# Redesigning a minibinder against Csm2

The target was the CRISPR system Cms protein Csm2 from Parabacteroides.

Target sequence: MYYDNNTKRKNFASSPQQSSGNRKKEEREAPDAFLSDNAFKQEWITVGADEGMITFADKAGKYMAPLHPNGDRECLSKAQIRNVFGEIKRIQLKGIDKPEGRSAFLLLKPKVAYAEGRNRTKGLTLFKKIFDKGWQYAGKSQATYNNFCALLEAILAYHKAYGGKD

Starting minibinder: SSDDSESKEERAQRIFERMMSEFRAGERELLNEFEEDLNDDDDDDDDDDDDDKAEREADYEELKEILEESYKDYREELRNMVFAKLS

The predicted pose of the binder on its target:
């Protein structure tokens, strides 16, 4: 037996518990819906930051931060990705064009997948999806890698600004 | 402790093999961490149920697939870095 995927979700979502309106603004959309509404642009990695990147990082950081001061089981916590960010900075220092840096870069993607698999939250899943989109362009040069780091750091800066936990 | 009457090609192959071995060690460390999570038998966090274990085992297989792709990518890129210097 397998799980029914998405053909029935609309009807279930509109079942009697769905008295609309009272939580609409606070509802955290699915990570893929966020990315449909806020398009990632490869030029942030291949060329560099622009105002669109800052707007994107602001919205992504808000998405990943707790919706309420009392906590949020779907937010991103920095503990979930602490080792990933330490490695991101170490790669930046080692140099992505050196074998050690390249090795660490190529192992970053599995590390993010592992972190997301340990504790799936919508915040961490959005982070992983953004990471994956940028990672495919990040490895071309030290400059593209530095741009990738800048995007992720901007997201985390806004995450902290919106009350994300360390 | 050097034994070198190696050609440039032989030295490149040794460097390549050493770097590939180091990459494999990195993969093994990550897999070992995941295997410890699976096999921990919940000494500290044992609110797992059977569905959670099955989900973690599926995540482990996905991780292995990602690591195999990363290995193939690294091998190709490392060959280019190491052997392109011979031309």
């Amino acid at each position: 037996m397998y799980y029914d995927n998405n053909t029935k979700r609309k009807n279930f979502a509109s079942s009697p518990q769905q008295s609309s309106g009272n939580r609409k603004k606070e509802e955290r959309e699915a990570p893929d819906a966020f990315l449909s509404d806020n398009a990632f642009k490869q030029e942030w990695i291949t060329v560099g930051a622009d105002e669109g990147m800052i707007t994107f990082a602001d919205k992504a950081g808000k998405y990943m931060a707790p919706l309420h001061p009392n906590g949020d089981r779907e937010c991103l916590s920095k503990a979930q990705i602490r080792n990933v960010f330490g490695e991101i900075k170490r790669i930046q220092l080692k140099g992505i064009d050196k074998p050690e840096g390249r090795s660490a870069f190529l192992l970053l993607k599995p590390k993010v997948a592992y972190a997301e698999g340990r504790n799936r939250t919508k915040g961490l899943t959005l982070f992983k999806k953004i990471f994956d989109k940028g990672w495919q362009y990040a490895g071309k040069s030290q400059a593209t890698y530095n741009n990738f780091c800048a995007l992720l750091e901007a997201i985390l800066a806004y995450h902290k600004a919106y009350g994300g936990k360390d | 402790s050097s034994d070198d009457s190696e050609s440039k090609e032989e030295r490149a192959q040794r460097i390549f093999e050493r770097m590939m071995s180091e990459f494999r060690a990195g993969e093994r460390e990550l897999l070992n961490e995941f295997e410890e999570d699976l096999n921990d038998d919940d000494d500290d966090d044992d609110d797992d149920d059977d569905d959670d274990k099955a989900e973690r085992e599926a995540d482990y297989e996905e991780l292995k697939e990602i690591l195999e792709e990363s290995y193939k990518d690294y091998r190709e890129e490392l060959r280019n870095m190491v052997f392109a210097k011979l031309s």

Nothing here was measured in a binding experiment; every structure and outcome is a computational prediction.

## Round 1: Phe23Asn

Phe23, in the binder's first helix, packed against the target's Ser103, Leu106 and Leu107. Replacing it with asparagine was predicted to impair binding, and the starting sequence remained the working design. The variant could not be placed reliably on the target, probably because a small polar amide is a poor cover for two leucines.

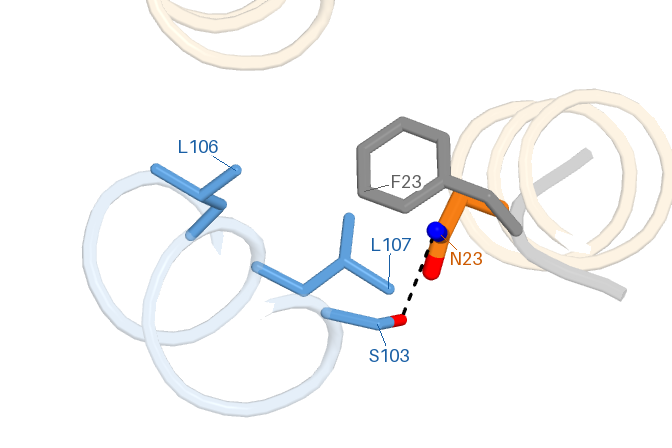
Phe23Asn beside the target's Ser103, Leu106 and Leu107, with the old side chain gray, the new one orange and target residues blue. The close-ups each come from a single predicted structure, whose polar contacts are dashed; the text counts only contacts that most of the models share.

## Round 2: Tyr74Leu

In the second helix, Tyr74 lay against the target's Arg102, Ser103 and Leu106. The leucine variant ranked lower and was dropped. Its position on the target became uncertain, suggesting that a hydrophobic side chain is not enough without tyrosine's reach, flat ring or hydroxyl.

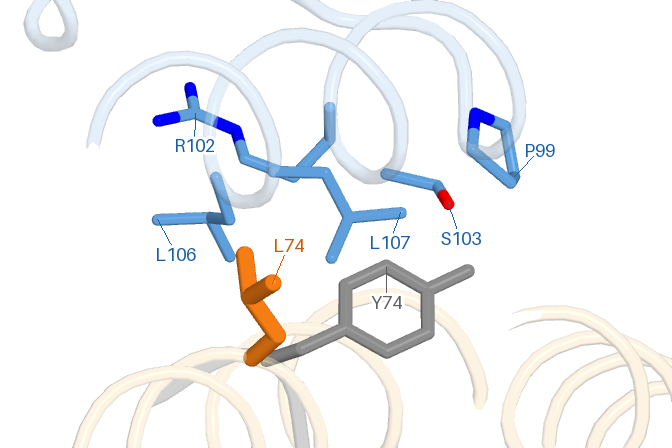
Tyr74Leu overlaid on the earlier pose, near target residues Arg102, Ser103 and Leu106.

## Round 3: Phe34Val

The binder's Phe34 rested on the target's Tyr114 from the first helix. Valine here was predicted to impair binding, so phenylalanine stayed. No dependable binding arrangement emerged. A short, branched side chain probably cannot reproduce the contact between two aromatic rings.

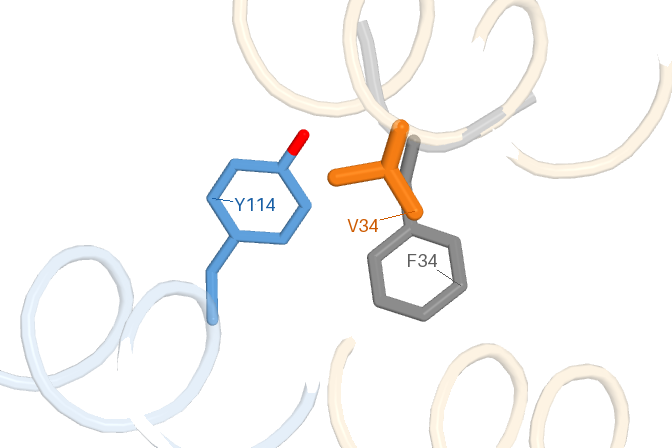
Phe34Val overlaid on the earlier pose, beside the target's Tyr114.

## Round 4: Asp48Glu

Asp48 sat in a binder loop and had no consistent contact with the target. Lengthening it to glutamate left the ranking about level, and the substitution was not kept. Glu48 carried the same charge and likewise stayed out of the interface.

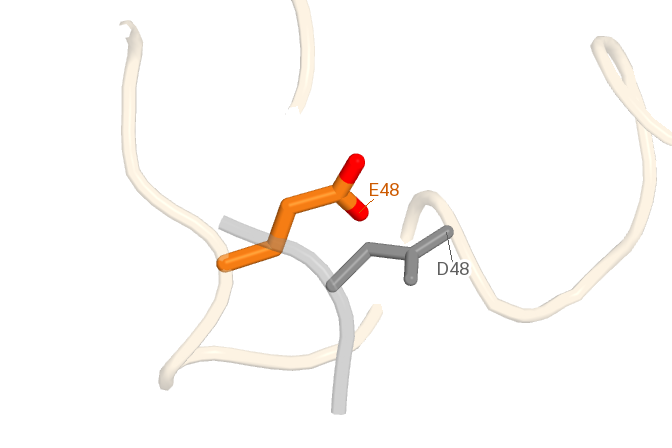
Asp48Glu with the old binder overlaid on the new pose and no target residue close enough to draw.

## Round 5: Phe34Tyr

This substitution added a hydroxyl to the binder ring that touched the target's Tyr114. It was predicted to improve binding, and the variant became the working design. Tyr34 packed on the same partner, so the contacts do not explain the gain. Taken with the valine result, it suggests that this site prefers an aromatic ring.

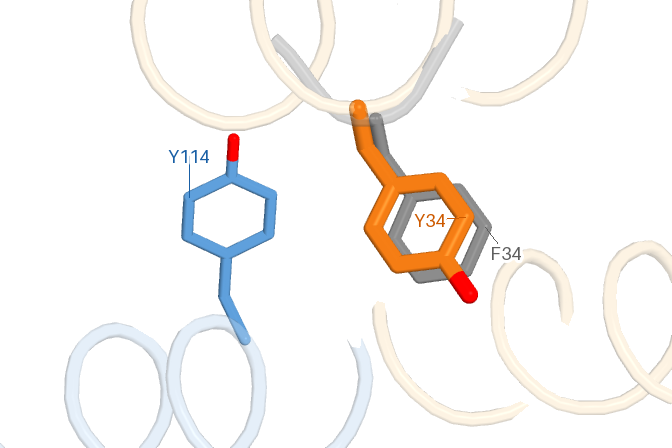
Phe34Tyr beside the target's Tyr114, with the old binder overlaid on the new pose.

## Round 6: Tyr74Met

In the working design, Tyr74 packed on the target's Arg102, Ser103 and Leu106 and hydrogen-bonded to the backbone of Pro99. The methionine variant ranked far lower and was discarded. As with leucine, the model found no convincing placement. Methionine is long and flexible, but it lacks both the ring and the hydroxyl, either of which could matter.

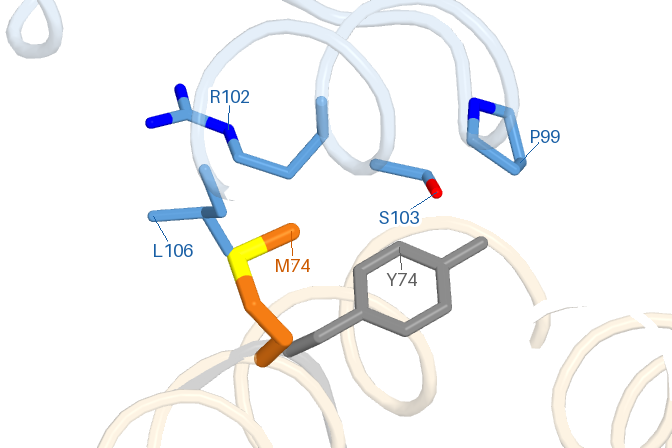
Tyr74Met overlaid on the earlier pose, near the target's Pro99, Arg102, Ser103 and Leu106.

## Round 7: Glu77Trp

Glu77, in the second helix, packed against the target's Arg102 and formed a salt bridge with it. Tryptophan in its place was predicted to improve binding greatly and was carried forward.

Trp77 spread across the target's Asp97, Lys98, Pro99 and Arg102, and the binder shifted. Its Phe23 and Ser70 gained packing on the target's Leu106, while Met19 lost the target's Glu100, Met81 lost Arg102, and Tyr74 gave up its hydrogen bond to Pro99. A broad indole ring can cover proline and the hydrocarbon portions of lysine and arginine, which apparently outweighed the salt bridge.

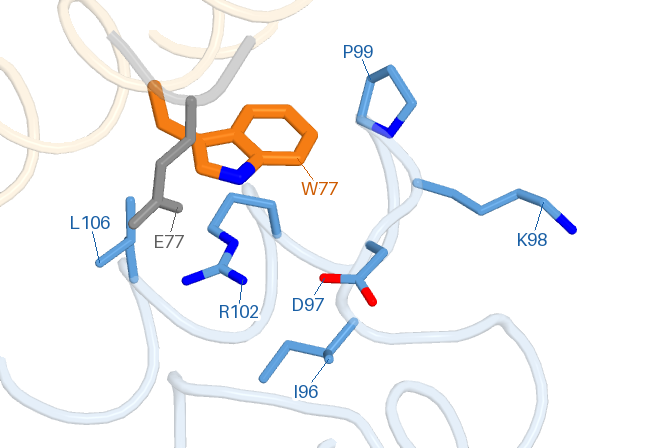
Glu77Trp among the target's Asp97, Lys98, Pro99 and Arg102.

## Round 8: Phe23Tyr, Glu27Ile and Ser70Asn

The binder's Phe23 covered the target's Ser103, Leu106 and Leu107, while Glu27 only grazed Leu107. Ser70, in the second helix, packed on Leu106 and hydrogen-bonded to its backbone. Together, the three substitutions ranked far lower and were set aside.

Each new residue kept its predecessor's contacts. Elsewhere, binder Asp37 gained packing on target Arg118, and binder Asp73 lost Leu106. These small differences do not account for the drop, and no single substitution can be blamed.

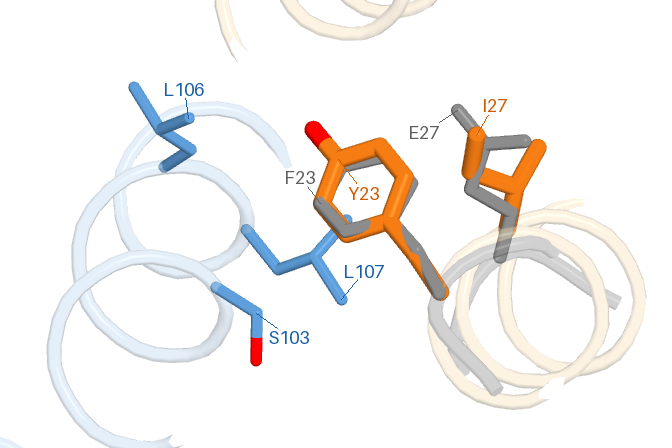
Phe23Tyr and Glu27Ile near the target's Ser103, Leu106 and Leu107.

## Round 9: Leu67Asp and Tyr74Phe

Along the second helix, Leu67 touched the target's Pro110, and Tyr74 touched Arg102, Ser103 and Leu106. The pair of substitutions was predicted to impair binding severely and was not retained. The complex had no well-defined arrangement. Placing a charge against proline is a plausible cause, but the missing tyrosine hydroxyl may also have contributed.

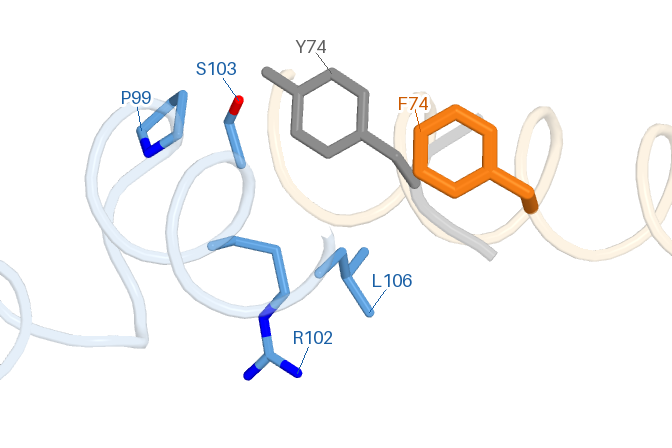
Tyr74Phe overlaid on the earlier pose, near the target's Pro99, Arg102, Ser103 and Leu106.

## Round 10: Ser70Phe, Leu78Tyr and Met81Ile

The binder's Ser70 sat against the target's Leu106, bonded to its backbone, while Leu78 and Met81 packed on Pro99 farther along the second helix. This combination ranked far below the working design and was abandoned. The model could not settle on a pose. Two larger rings may have crowded the interface, though their effects cannot be separated from that of the isoleucine.

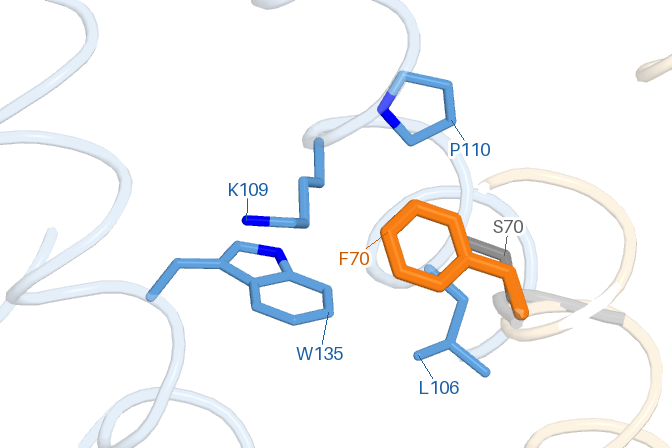
Ser70Phe overlaid on the earlier pose, near the target's Leu106, Lys109, Pro110 and Trp135.

## Round 11: Glu33Asp

Glu33, in the first helix, leaned on the target's Tyr114. Shortening it to aspartate made little difference to the ranking, and glutamate stayed. Asp33 only brushed the ring, while binder Tyr74 regained its hydrogen bond to the target's Pro99 backbone. Either the contact at position 33 mattered little or the two changes offset each other.

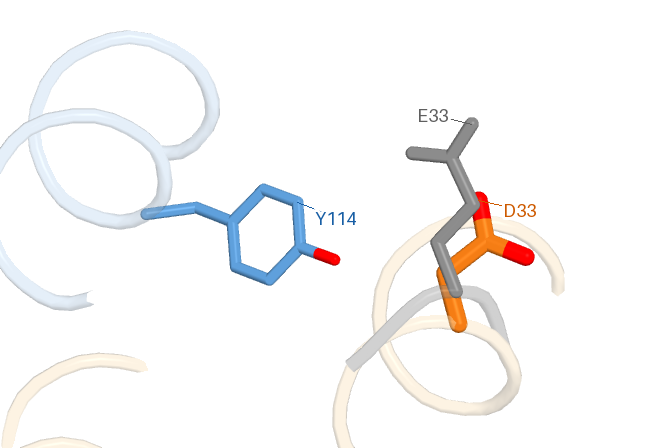
Glu33Asp next to the target's Tyr114.

## Round 12: Ser70Ala

Alanine removed the hydroxyl from binder Ser70, which packed on the target's Leu106 and hydrogen-bonded to its backbone. Predicted binding was essentially unchanged, and the working design kept serine. Ala70 preserved the packing without the bond, so a compact fit may matter more here than the hydroxyl.

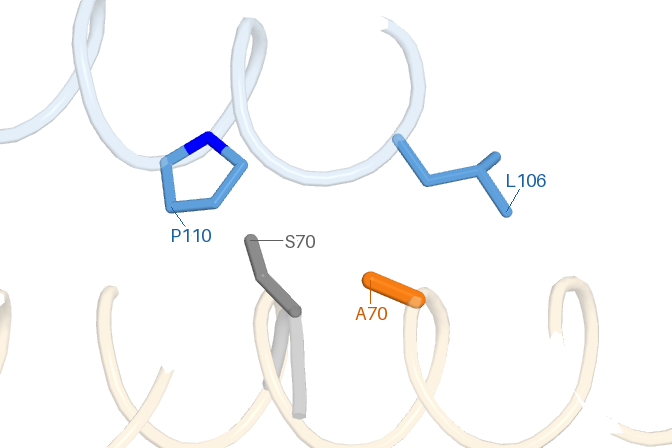
Ser70Ala beside the target's Leu106 and Pro110.

## Round 13: Glu62Leu and Trp77Gln

Both positions lay in the second helix, where Glu62 had no regular partner on the target and Trp77 covered its Asp97, Lys98, Pro99 and Arg102. The double substitution ranked much lower and was rejected.

Leu62 remained out of contact, and Gln77 reached only Arg102, with packing and a hydrogen bond. Binder Met81 also picked up Arg102, while Ser70 lost its packing on the target's Leu106. Losing the tryptophan's broad surface is the likelier cause, although it was not tested alone here.

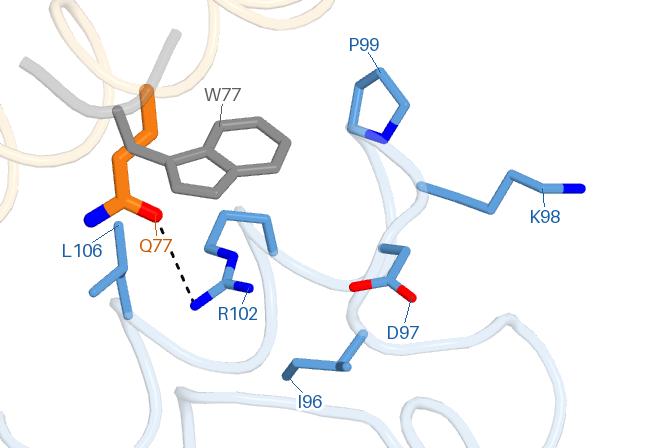
Trp77Gln near the target's Asp97, Lys98, Pro99 and Arg102.

## Round 14: Leu30Ala, Asp37Asn and Tyr74Lys

In the first helix, Leu30 packed on the target's Pro110, Lys111 and Tyr114, while Asp37 hydrogen-bonded to Tyr114 and formed a salt bridge with Arg118. Binder Tyr74 lay on the target's Arg102, Ser103 and Leu106. Changing all three was predicted to impair binding sharply, and none was kept.

No trustworthy pose remained. The variant had shed hydrophobic surface, neutralized an arginine's acidic partner and put a positive charge near another arginine, any of which could have been costly.

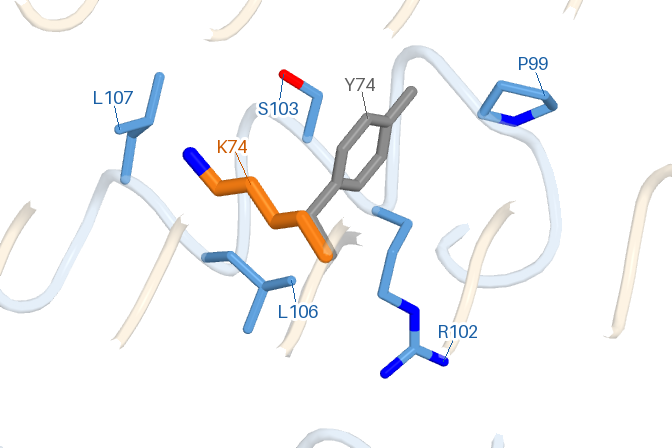
Tyr74Lys overlaid on the earlier pose, near the target's Arg102, Ser103 and Leu106.

## Round 15: Lys8Gln

Lys8, early in the first helix, made no lasting contact with the target. The glutamine variant ranked about the same and was not adopted. Gln8 found no partner either, consistent with a position outside the interface.

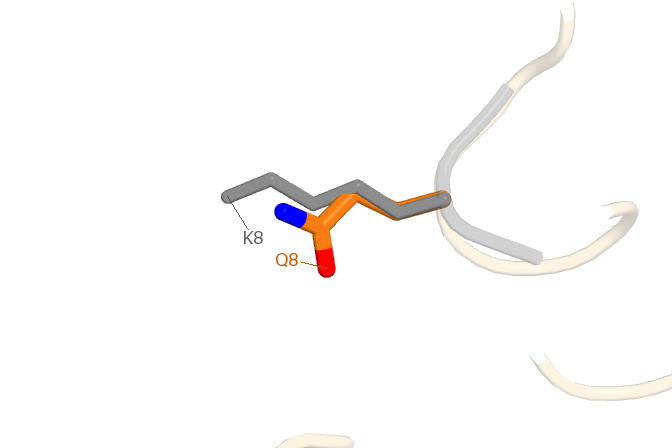
Lys8Gln, with no target residue near enough to be drawn.

## Round 16: Gly26Gln and Ile66Leu

Gly26 in the first helix scarcely reached the target's Leu107, and Ile66 in the second packed on its Lys109 and Pro110. With both substitutions, the binder ranked higher and became the working design.

Gln26 now packed on Leu107, and Leu66 kept the isoleucine's partners. Binder Asp37 gained packing on target Arg118, while binder Phe23 lost Leu106. Glutamine may have filled a gap, and both new residues favor helices more than the old ones, but the credit belongs to the pair.

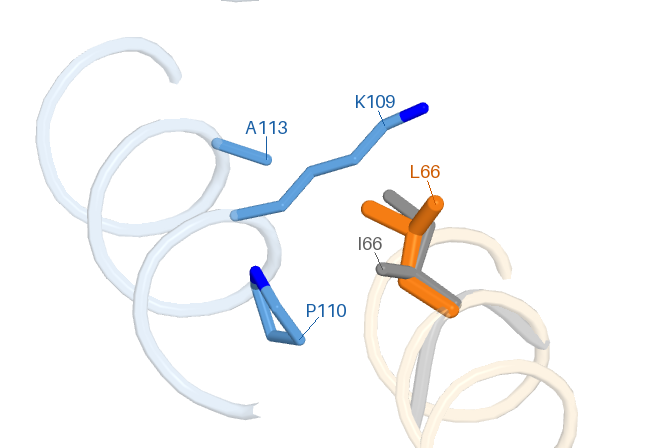
Ile66Leu beside the target's Lys109, Pro110 and Ala113.

## Round 17: Trp77Lys

Lysine alone replaced the binder tryptophan that spanned the target's Asp97, Lys98, Pro99 and Arg102. The substitution was predicted to impair binding greatly, so Trp77 stayed. Lys77 made only a glancing contact with Arg102, which binder Met81 now packed against. Charge repulsion may have contributed, but glutamate, glutamine and lysine all lacked tryptophan's coverage, making ring surface the simplest shared explanation.

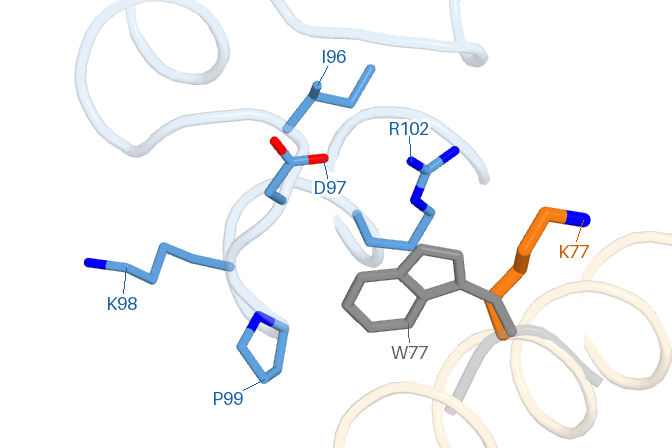
Trp77Lys near the target's Asp97, Lys98, Pro99 and Arg102.

## Round 18: Asp41Arg, Leu63Phe and Asp73Ala

Asp41, in the first helix, had no persistent target contact. In the second, Leu63 packed on the target's Pro110 and Asp73 on its Leu106. The three substitutions together were predicted to improve binding and were kept.

Arg41 lightly touched the target's Gly117 and Arg118, Phe63 bridged Pro110 and Tyr114, and Ala73 stayed on Leu106. Binder Leu30 also gained the target's Leu107. Wider aromatic coverage and one less charge beside a leucine could both have helped, though no substitution was isolated.

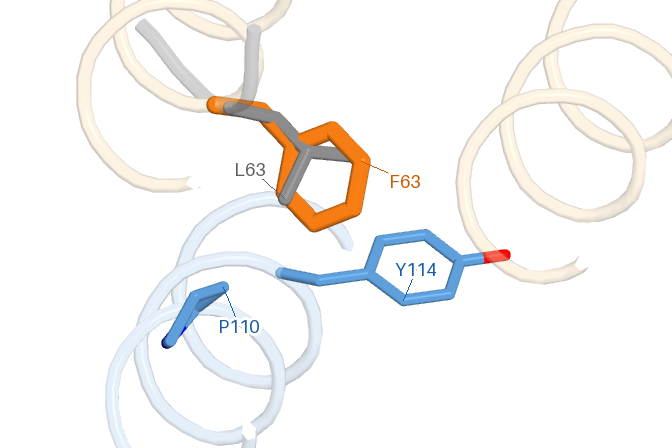
Leu63Phe against the target's Pro110 and Tyr114.

## The final design

The best design came from round 18 and carried Gly26Gln, Phe34Tyr, Asp41Arg, Leu63Phe, Ile66Leu, Asp73Ala and Glu77Trp. It ranked far above the start, and its interface was predicted with confidence.

Final sequence: SSDDSESKEERAQRIFERMMSEFRAQERELLNEYEEDLNDRDDDDDDDDDDDKAEREADYEEFKELLEESYKAYREWLRNMVFAKLS

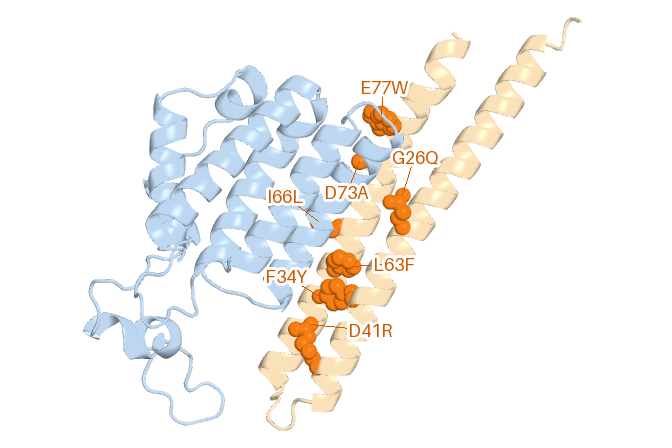
The final complex, with the target pale blue, the binder pale orange and side chains that differ from the start shown as orange spheres.

## What Csm2 wants from a binder

The predictions favor aromatic side chains at four binder positions: tryptophan at 77 over the target's Asp97, Lys98, Pro99 and Arg102; tyrosine at 74 against Arg102, Ser103 and Leu106; phenylalanine at 23 on Ser103 and Leu107; and tyrosine at 34 on Tyr114.

Around these, the favored design placed Phe63, Leu66 and Leu67 on the target's Pro110, Gln26 and Leu30 on its Leu107, and Met19 and Met81 on its Pro99. Small residues at binder positions 70 and 73 sat against the target's Leu106. The binder's Asp37 paired with the target's Arg118, and its Glu55 and Asp59 with Arg120. Most of these supporting positions were never varied alone, so their requirements are less certain.

The predictions argue most clearly against replacing the four aromatics with aliphatic or polar chains, even where that offers a salt bridge or hydrogen bond. More tentatively, they disfavor a charge at binder position 67 and bulky rings at 70 or 78.